# Shaping a minibinder for an anti-sigma factor antagonist

The starting design is a 74-residue minibinder that lays two helices against an anti-sigma factor antagonist from Carbonactinospora thermoautotrophica. All structures and binding outcomes described here are computed predictions, and none has been measured.

Target sequence: MATVRSRGRGLAVVSVHGELDLSTAPQLRLLLCETIALARRDGPPTVVVDLADVPFADISGLDAVAGVVPAVRACGGRLRVARATPQIRRLLDLVPMPALLPLYDEVEQALEVV

Starting binder sequence: DEIILILSNFIRFLKRAKFLPPRHLKLSKELLKKIRKELKENGGSEEEEKAFKKAEKMFKRFEKRQKKREKKSQ

Predicted complex (target, then binder):
């Protein structure tokens, strides 16, 4: 499950709750695409995926998040990740995702970077 | 530490997956390849080596089963 919070001016935070895996990945991908579409109405979209409540993720879950990056870049926007656990950070280092997922310690840091 | 947890979660991922598309098979192979390289270069603990061997065995078994199912479909 995930919660979306618009911050206006193209900024949105998607807080993911629970495991990010094979079973949850398709819904998260769809939600991210919808969030980008709505956020771009107010400016170039910046979408922050907050993983603080994600205890662990697998390849399918992370691939779904990375797979959205081309679409957001096509809008002139950015996809960023905040508060990933050590396991998720390490997994992203080991697996060659199709797109770079910039990682931040805090949601507010991810929102402030130009 | 993270390596052992990542390998445990990878085994769980394989147990829950019935079929992996080619991209996820490729990513799975790259994950195991990178972990093998790191354990060789930095020296893995006995626990890390054991976890890696288990994950590798499970992945080879998974690939064999998926190839068998693909043959039946053709």
């Amino acid at each position: 499950m995930a919660t979306v919070r618009s911050r206006g001016r193209g900024l949105a935070v998607v807080s993911v709750h629970g495991e990010l895996d094979l079973s949850t990945a398709p819904q998260l991908r769809l939600l991210l695409c919808e969030t980008i579409a709505l956020a771009r109405r107010d400016g170039p979209p910046t979408v922050v995926v907050d993983l603080a409540d994600v205890p662990f993720a697998d390849i399918s879950g992370l691939d779904a998040v990375a797979g959205v990056v081309p679409a957001v870049r096509a809008c002139g926007g950015r996809l960023r990740v905040a508060r990933a656990t050590p396991q998720i950070r390490r997994l992203l280092d080991l697996v060659p995702m199709p797109a770079l997922l910039p990682l931040y310690d805090e949601v507010e840091q991810a929102l402030e970077v130009v | 530490d993270e390596i052992i947890l990542i390998l445990s979660n990878f085994i769980r991922f394989l147990k829950r997956a019935k079929f992996l598309p080619p991209r996820h098979l490729k990513l799975s192979k790259e994950l195991l390849k990178k972990i093998r390289k790191e354990l060789k270069e930095n020296g893995g603990s006995e626990e890390e080596e054991k976890a890696f061997k288990k994950a590798e065995k499970m992945f080879k078994r998974f690939e064999k089963r998926q190839k068998k199912r693909e043959k039946k479909s053709q």

The binder's first helix runs from the target's Pro86, Gln87 and Arg90 across Phe56 to its acidic Glu19 and Asp21. The second covers the target's Asp63 and a hydrophobic patch formed by Ile59, Leu91, Leu94, Val95 and Pro96. Each trial makes one or more substitutions in the binder, starting from the best design so far, called the parent.

## The first helix and the target's Phe56 to Ile59

Trial 1 combines p.Glu2Leu, p.Asn9Tyr and p.Arg12Phe. In the parent, Glu2 rests on the target's Pro86 and Arg90, while Asn9 and Arg12 touch target Phe56, with Arg12 also forming a salt bridge to target Glu19. The set is predicted to hurt binding badly. The variant has no reliable placement on the target. Losing the salt bridge may contribute, but the three effects cannot be separated.

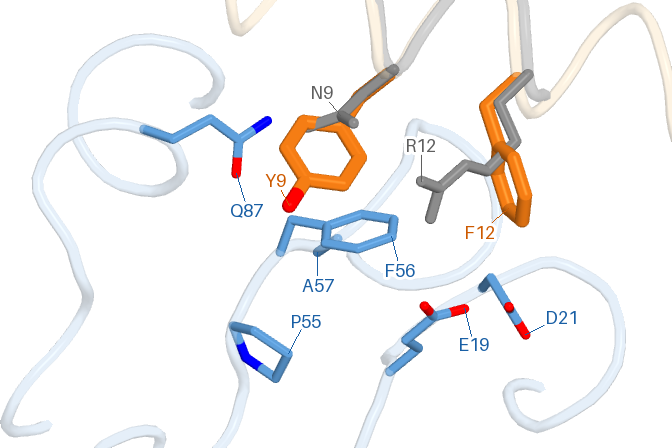
Substitutions p.Asn9Tyr and p.Arg12Phe, laid onto the parent's pose near target Glu19 and Phe56, with old side chains gray, new ones orange and target residues blue. Each close-up shows one of several predicted models, with close polar atoms joined by dashes; the text counts only contacts that most of the models share.

Trial 2 makes p.Phe10Tyr, at a ring that lies against the target's Ile59. Predicted binding drops. Tyrosine keeps that contact, so the contacts alone do not explain the loss. Its added hydroxyl may be poorly accommodated beside a hydrophobic side chain.

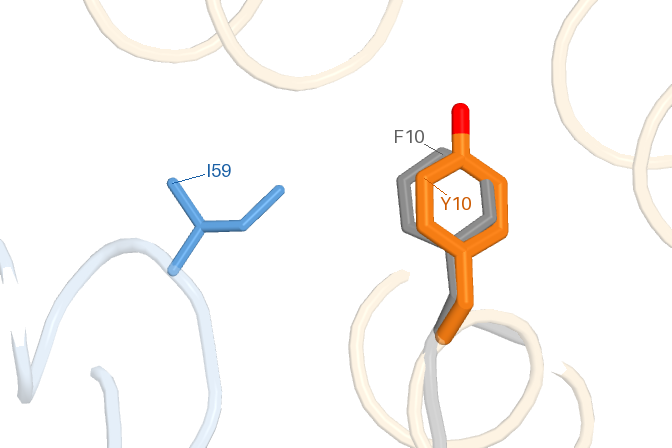
Substitution p.Phe10Tyr beside target Ile59.

Trial 3 makes p.Phe13Met, replacing a ring that touches the target's Asp58 and Ile59. The variant is expected to surpass the parent in binding. Met13 retains only the Asp58 contact, but binder Leu5 now reaches target Phe56 and binder Leu31 reaches target Ile59. A slimmer, flexible side chain may let both helices settle more closely. This variant becomes the parent.

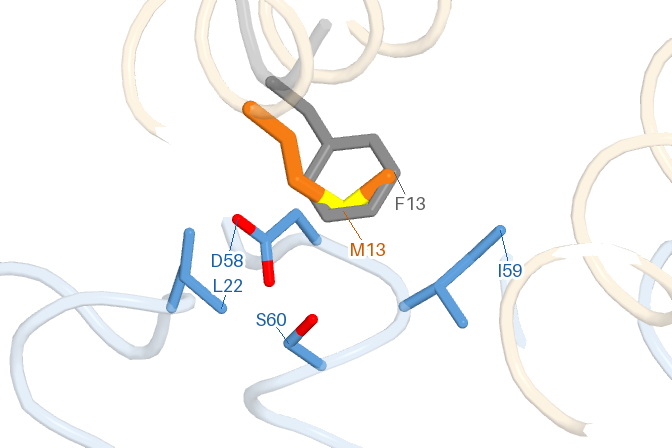
Substitution p.Phe13Met near target Asp58, Ile59 and Ser60.

## Contacts along both helices

Trial 4 joins p.Asn9Tyr, p.Leu20Tyr and p.Leu27Tyr. Asn9 touches target Phe56, Leu20 in the connecting loop grazes target Ser60, and Leu27 sits on target Ile59, Val95 and Pro96. In the prediction, these changes weaken binding. Yet Tyr9 adds a hydrogen bond to the backbone of target Ala57 and Tyr27 adds one to target Asp63, while Tyr20 stays peripheral. Binder Leu5 loses target Phe56, so the larger rings may shift the fit. More contacts need not mean a better interface.

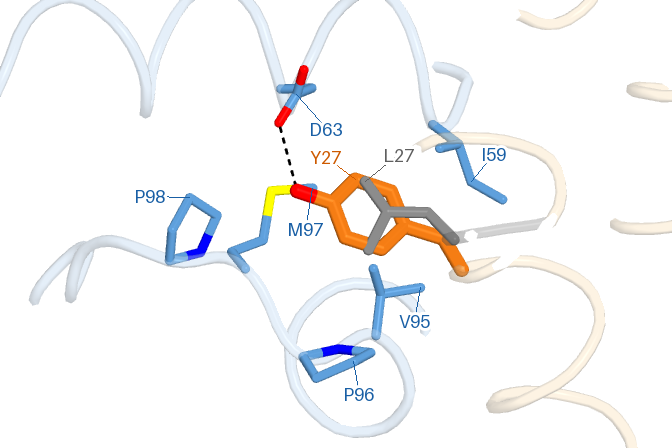
Substitution p.Leu27Tyr among target Ile59, Asp63, Val95, Pro96 and Met97.

Trial 5 brings together p.Arg23Asn, p.Leu31Phe and p.Lys34Tyr. Arg23 pairs with target Asp63, Leu31 nestles among target Ile59, Leu91, Leu94 and Val95, and Lys34 lies on that same Leu94. Computed binding falls sharply. Asn23 hardly reaches Asp63, Phe31 lets go of Leu94, and Tyr34 moves to target Pro96. The lost charge pair and the disturbed hydrophobic packing are both plausible causes.

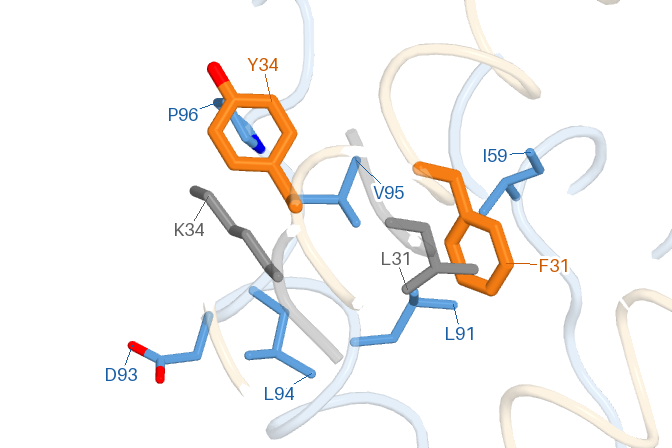
Substitutions p.Leu31Phe and p.Lys34Tyr around target Leu91, Leu94, Val95 and Pro96.

Trial 6 tests p.Asn9Gln, p.Arg12Tyr and p.Leu20Gln. Asn9 meets target Phe56, Arg12 bridges to target Glu19 and Asp21, and Leu20 brushes target Ser60. The variant is expected to bind far less well than the parent. Gln9 keeps Phe56 and adds target Asp58, but Tyr12 only skims the acidic pair and Gln20 has no lasting contact. Binder residues 10, 27 and 31 all lose target Ile59, suggesting that the disturbance spreads to the center of the interface.

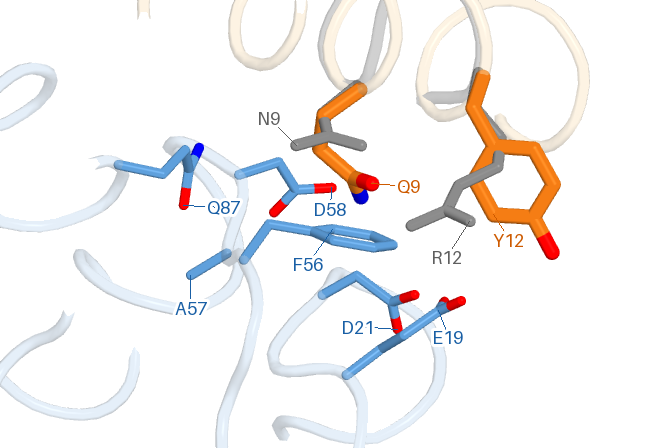
Substitutions p.Asn9Gln and p.Arg12Tyr near target Glu19, Asp21, Phe56 and Asp58.

Trial 7 combines p.Phe10Met, p.Met13Phe and p.Ser28Asn. Phe10 rests on target Ile59, Met13 rests on target Asp58, and Ser28 lies just within reach of Ile59. Together they are predicted to do great harm to binding. Met10 makes no consistent contact, Phe13 turns to target Leu22, and Asn28 remains marginal. Binder Leu27 also loses target Val95 and Pro96. Undoing the gain of trial 3 probably accounts for part of the decline.

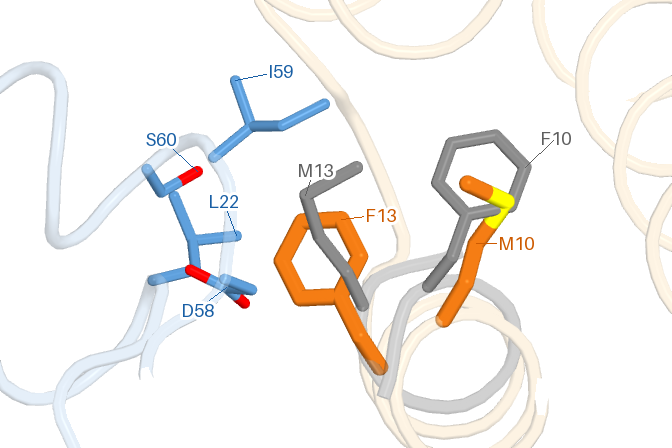
Substitutions p.Met13Phe and p.Phe10Met near target Leu22, Asp58 and Ile59.

Trial 8 makes p.Leu5Val, p.Asn9Phe and p.Arg12Tyr. Leu5 spans target Phe56 and Gln87, Asn9 shares Phe56, and Arg12 pairs with target Glu19 and Asp21. Modelled binding drops steeply, and no dependable pose emerges. As in trials 1 and 6, an aromatic ring replaces a positive charge facing acidic residues, though never as the only change.

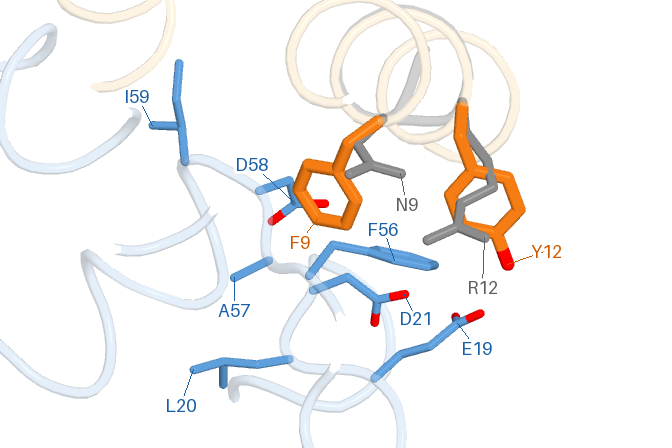
Substitutions p.Asn9Phe and p.Arg12Tyr, laid onto the parent's pose near target Glu19, Asp21 and Phe56.

Trial 9 makes p.Leu27Ile, where leucine contacts the target's Ile59, Val95 and Pro96. The variant is expected to roughly equal the parent in binding. Isoleucine keeps the first two contacts and trades Pro96 for target Met97, so this site appears to tolerate some change of shape. The parent is retained.

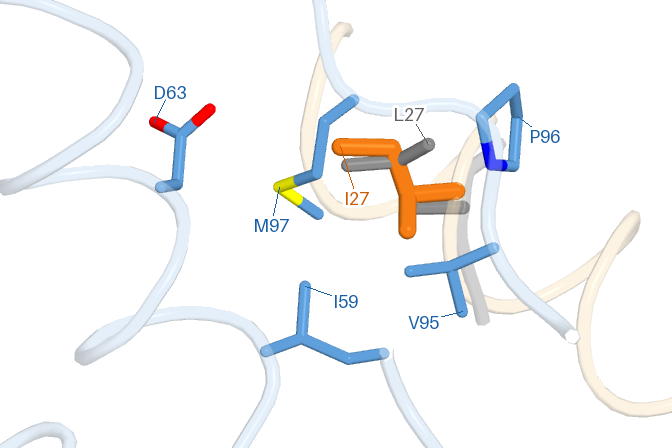
Substitution p.Leu27Ile among target Ile59, Val95, Pro96 and Met97.

Trial 10 joins p.Leu5Trp, p.Phe10Leu and p.Arg12Lys. The original residues respectively touch target Phe56 and Gln87, lie on target Ile59, and pair with target Glu19 and Asp21. The set seems to matter little for predicted binding. Trp5 keeps both partners, adds target Ala57 and forms a hydrogen bond to the backbone of target Pro55. Leu10 loses its contact, while Lys12 preserves the Glu19 salt bridge. Gains and losses may cancel, and the parent stays.

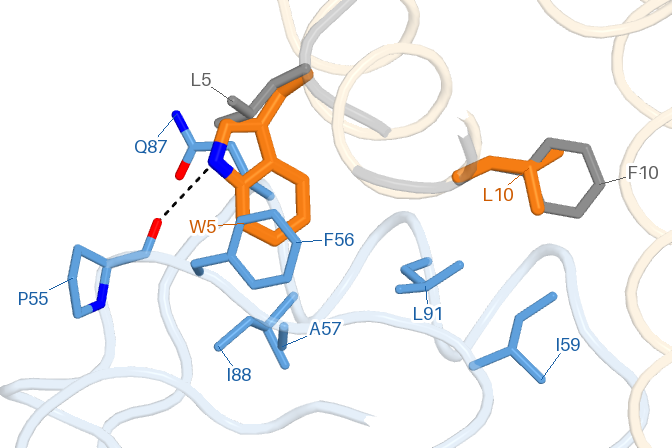
Substitutions p.Leu5Trp and p.Phe10Leu near target Pro55, Phe56, Ile59 and Gln87.

## The second helix and the target's Asp63 and Val95

Trial 11 tests p.Leu20Ala, p.Leu27Pro and p.Leu31Met. Leu20 grazes target Ser60, while Leu27 and Leu31 together cover the hydrophobic patch around target Ile59 and Val95. Predicted binding falls a long way, and the complex cannot be modelled with confidence. Proline is the natural suspect, since it lacks the backbone hydrogen needed within a helix, but it is not tested alone.

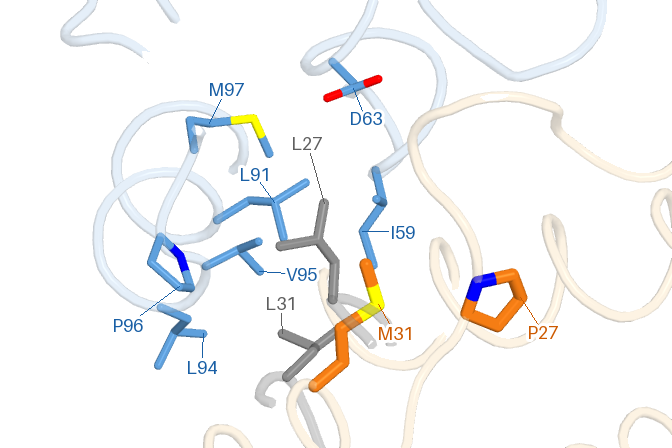
Substitutions p.Leu31Met and p.Leu27Pro, laid onto the parent's pose near target Ile59, Leu94 and Val95.

Trial 12 combines p.His24Gln, p.Leu27Arg and p.Lys34Asn. His24 forms hydrogen bonds with target Ser60 and Asp63, Leu27 contacts target Ile59, Val95 and Pro96, and Lys34 leans on target Leu94. This variant is expected to bind better than the parent. Gln24 keeps both hydrogen bonds and also touches Ile59. Arg27 lies along target Ile59, Val95 and Met97 and forms a salt bridge to Asp63, while Asn34 makes a hydrogen bond to the Leu94 backbone. The trio seems to suit a surface where hydrophobic and polar groups meet. All three substitutions pass into the new parent.

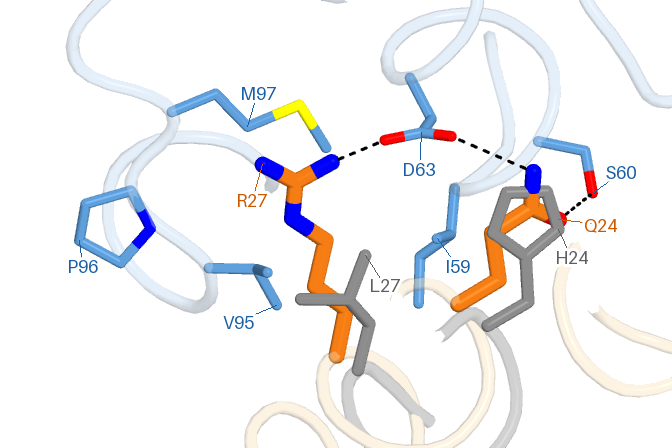
Substitutions p.Leu27Arg and p.His24Gln near target Ile59, Ser60, Asp63 and Val95.

## Packing around the target's Ile59, Gln87 and Leu94

Trial 13 makes p.Ile3Tyr, p.Leu5Lys and p.Asn9Phe. Ile3 is at the fringe of target Arg90 and Leu94, Leu5 covers target Phe56 and Gln87, and Asn9 also meets Phe56. The combination is predicted to impair binding severely. With no trustworthy pose, the cause is uncertain, although a charge at position 5 or a bulky ring at position 9 could upset the packing on Phe56.

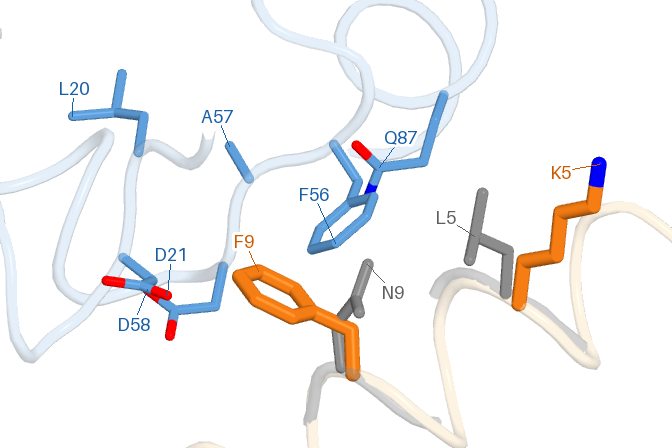
Substitutions p.Asn9Phe and p.Leu5Lys, laid onto the parent's pose near target Phe56 and Gln87.

Trial 14 joins p.Gln24Ala, p.Leu31Val and p.Glu38Gly. Gln24 bonds to target Ser60 and Asp63, Leu31 touches target Ile59, Leu94 and Val95, and Glu38 pairs with target Arg90. Computed binding declines greatly. Val31 keeps the same partners, but Ala24 has no side-chain hydrogen bonds and Gly38 no salt bridge. These polar losses offer a likely explanation, and glycine may also loosen the helix.

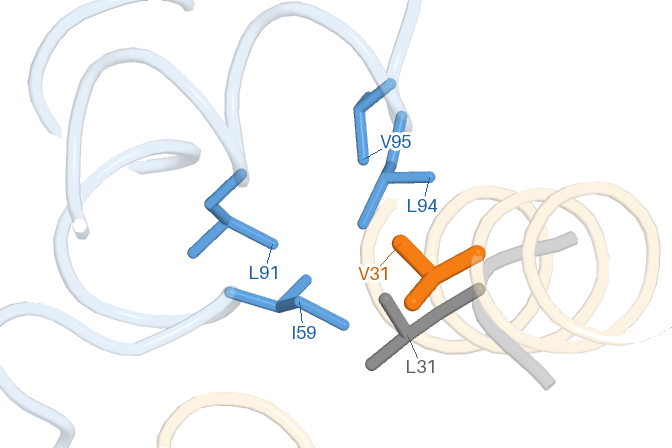
Substitution p.Leu31Val among target Ile59, Leu91, Leu94 and Val95.

Trial 15 makes p.Leu31Tyr alone, replacing the leucine set among target Ile59, Leu94 and Val95. The variant is expected to fall far short of the parent in binding. It has no credible docked position. A large, rigid ring with a polar tip probably does not fit this hydrophobic site.

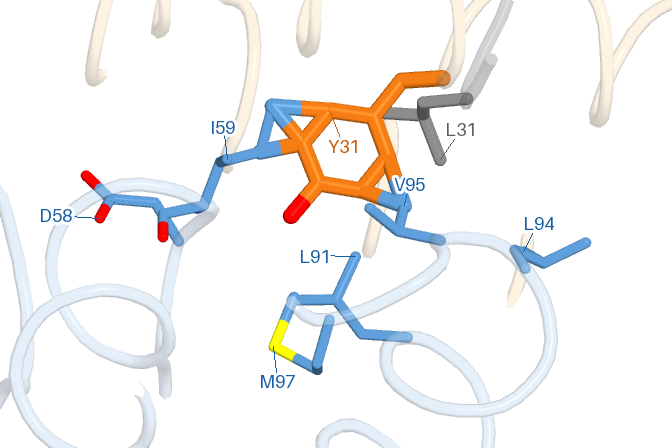
Substitution p.Leu31Tyr near target Ile59, Leu91, Leu94 and Val95.

Trial 16 makes p.Gln24His, restoring the original residue where glutamine touches target Ile59 and forms hydrogen bonds with target Ser60 and Asp63. The reversal is predicted to hurt binding. Histidine keeps both hydrogen bonds but loses Ile59, suggesting that the more flexible glutamine fits better. This isolates position 24 and supports a share for Gln24 in the gain of trial 12.

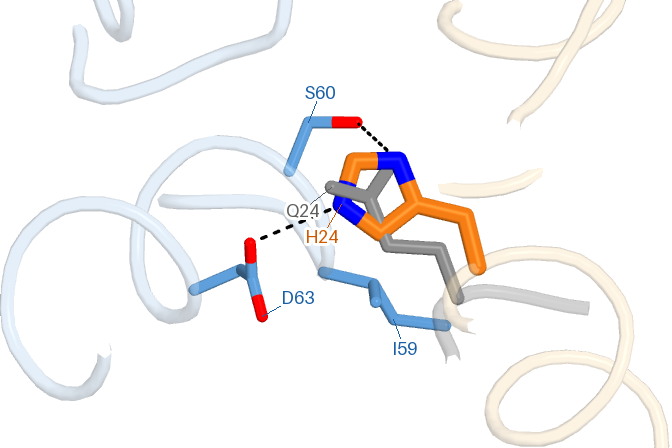
Substitution p.Gln24His beside target Ile59, Ser60 and Asp63.

Trial 17 tests p.Leu5Tyr, p.Ile6Arg and p.Leu31Ala. Leu5 lies on target Phe56 and Gln87, Ile6 on target Gln87, Arg90 and Leu91, and Leu31 on target Ile59, Leu94 and Val95. Modelled binding plunges, leaving no reliable pose. Arg6 would bring a positive charge close to target Arg90, and Ala31 would leave a gap in the packing. Either could be responsible.

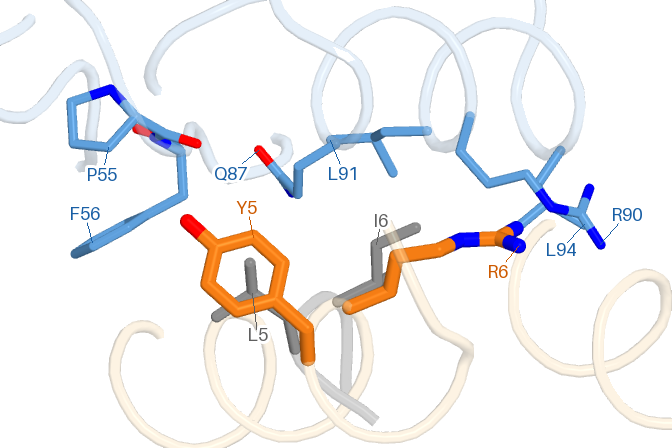
Substitutions p.Ile6Arg and p.Leu5Tyr, laid onto the parent's pose near target Phe56, Gln87, Arg90 and Leu91.

Trial 18 makes p.Met13Lys, where methionine now lies against the target's Asp58 and Ser60. The variant is expected to bind much more weakly than the parent. Lys13 does form a salt bridge with Asp58, but binder Phe10 and Gln24 both lose their packing on target Ile59. The charge pair apparently fails to repay the cost of stripping water from lysine and disturbing its neighbors.

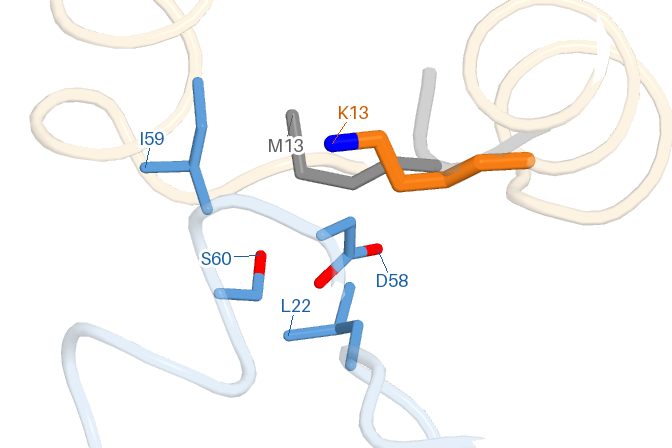
Substitution p.Met13Lys near target Asp58, Ile59 and Ser60.

Trial 19 makes p.Arg27Lys, at an arginine that runs along target Ile59, Val95 and Met97 and pairs with target Asp63. The change makes little difference to predicted binding. Lysine keeps the packing and exchanges the salt bridge for a hydrogen bond to the backbone of target Pro96. That particular salt bridge therefore seems dispensable. The parent keeps Arg27.

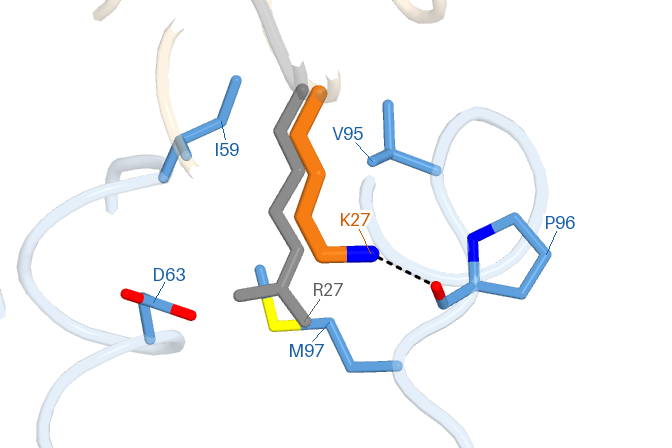
Substitution p.Arg27Lys among target Ile59, Asp63, Val95, Pro96 and Met97.

## The whole interface

The best design is the variant from trial 12, carrying p.Phe13Met, p.His24Gln, p.Leu27Arg and p.Lys34Asn. It is predicted to bind far better than the starting design, with a confidently modelled interface.

Final binder sequence: DEIILILSNFIRMLKRAKFLPPRQLKRSKELLKNIRKELKENGGSEEEEKAFKKAEKMFKRFEKRQKKREKKSQ

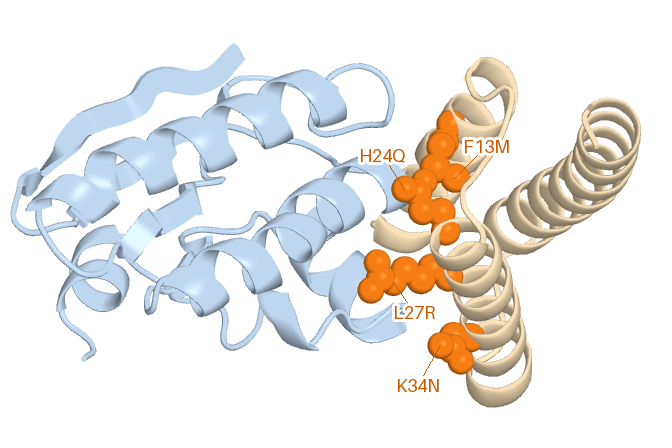
The final complex, with the target pale blue, the binder pale orange and the side chains that differ from the start as orange spheres.

The predictions favor a closely fitted hydrophobic center around the target's Ile59, Leu94 and Val95. In the binder, this means leucine rather than tyrosine at position 31, phenylalanine rather than tyrosine at 10, and flexible, uncharged methionine rather than phenylalanine or lysine at 13. Glutamine is preferred to histidine at 24, where it combines packing with hydrogen bonds to target Ser60 and Asp63. Position 27 is more forgiving: isoleucine matches leucine and lysine matches arginine, each keeping contact with target Ile59 and Val95.

Around that center, the favored designs keep a positive residue at binder position 12 facing target Glu19, Arg23 facing target Asp63, and Glu38 facing target Arg90. They also keep hydrophobic residues at 5 and 6 and a small asparagine at 9, and the best has Asn34 bonded to the target backbone. These preferences are less certain, because those positions change only alongside others. On the same combined evidence, the predictions argue against aromatic rings at 9 and 12 and proline within the second helix. An added hydrogen bond or salt bridge is not favored in itself when it comes at the expense of the surrounding fit.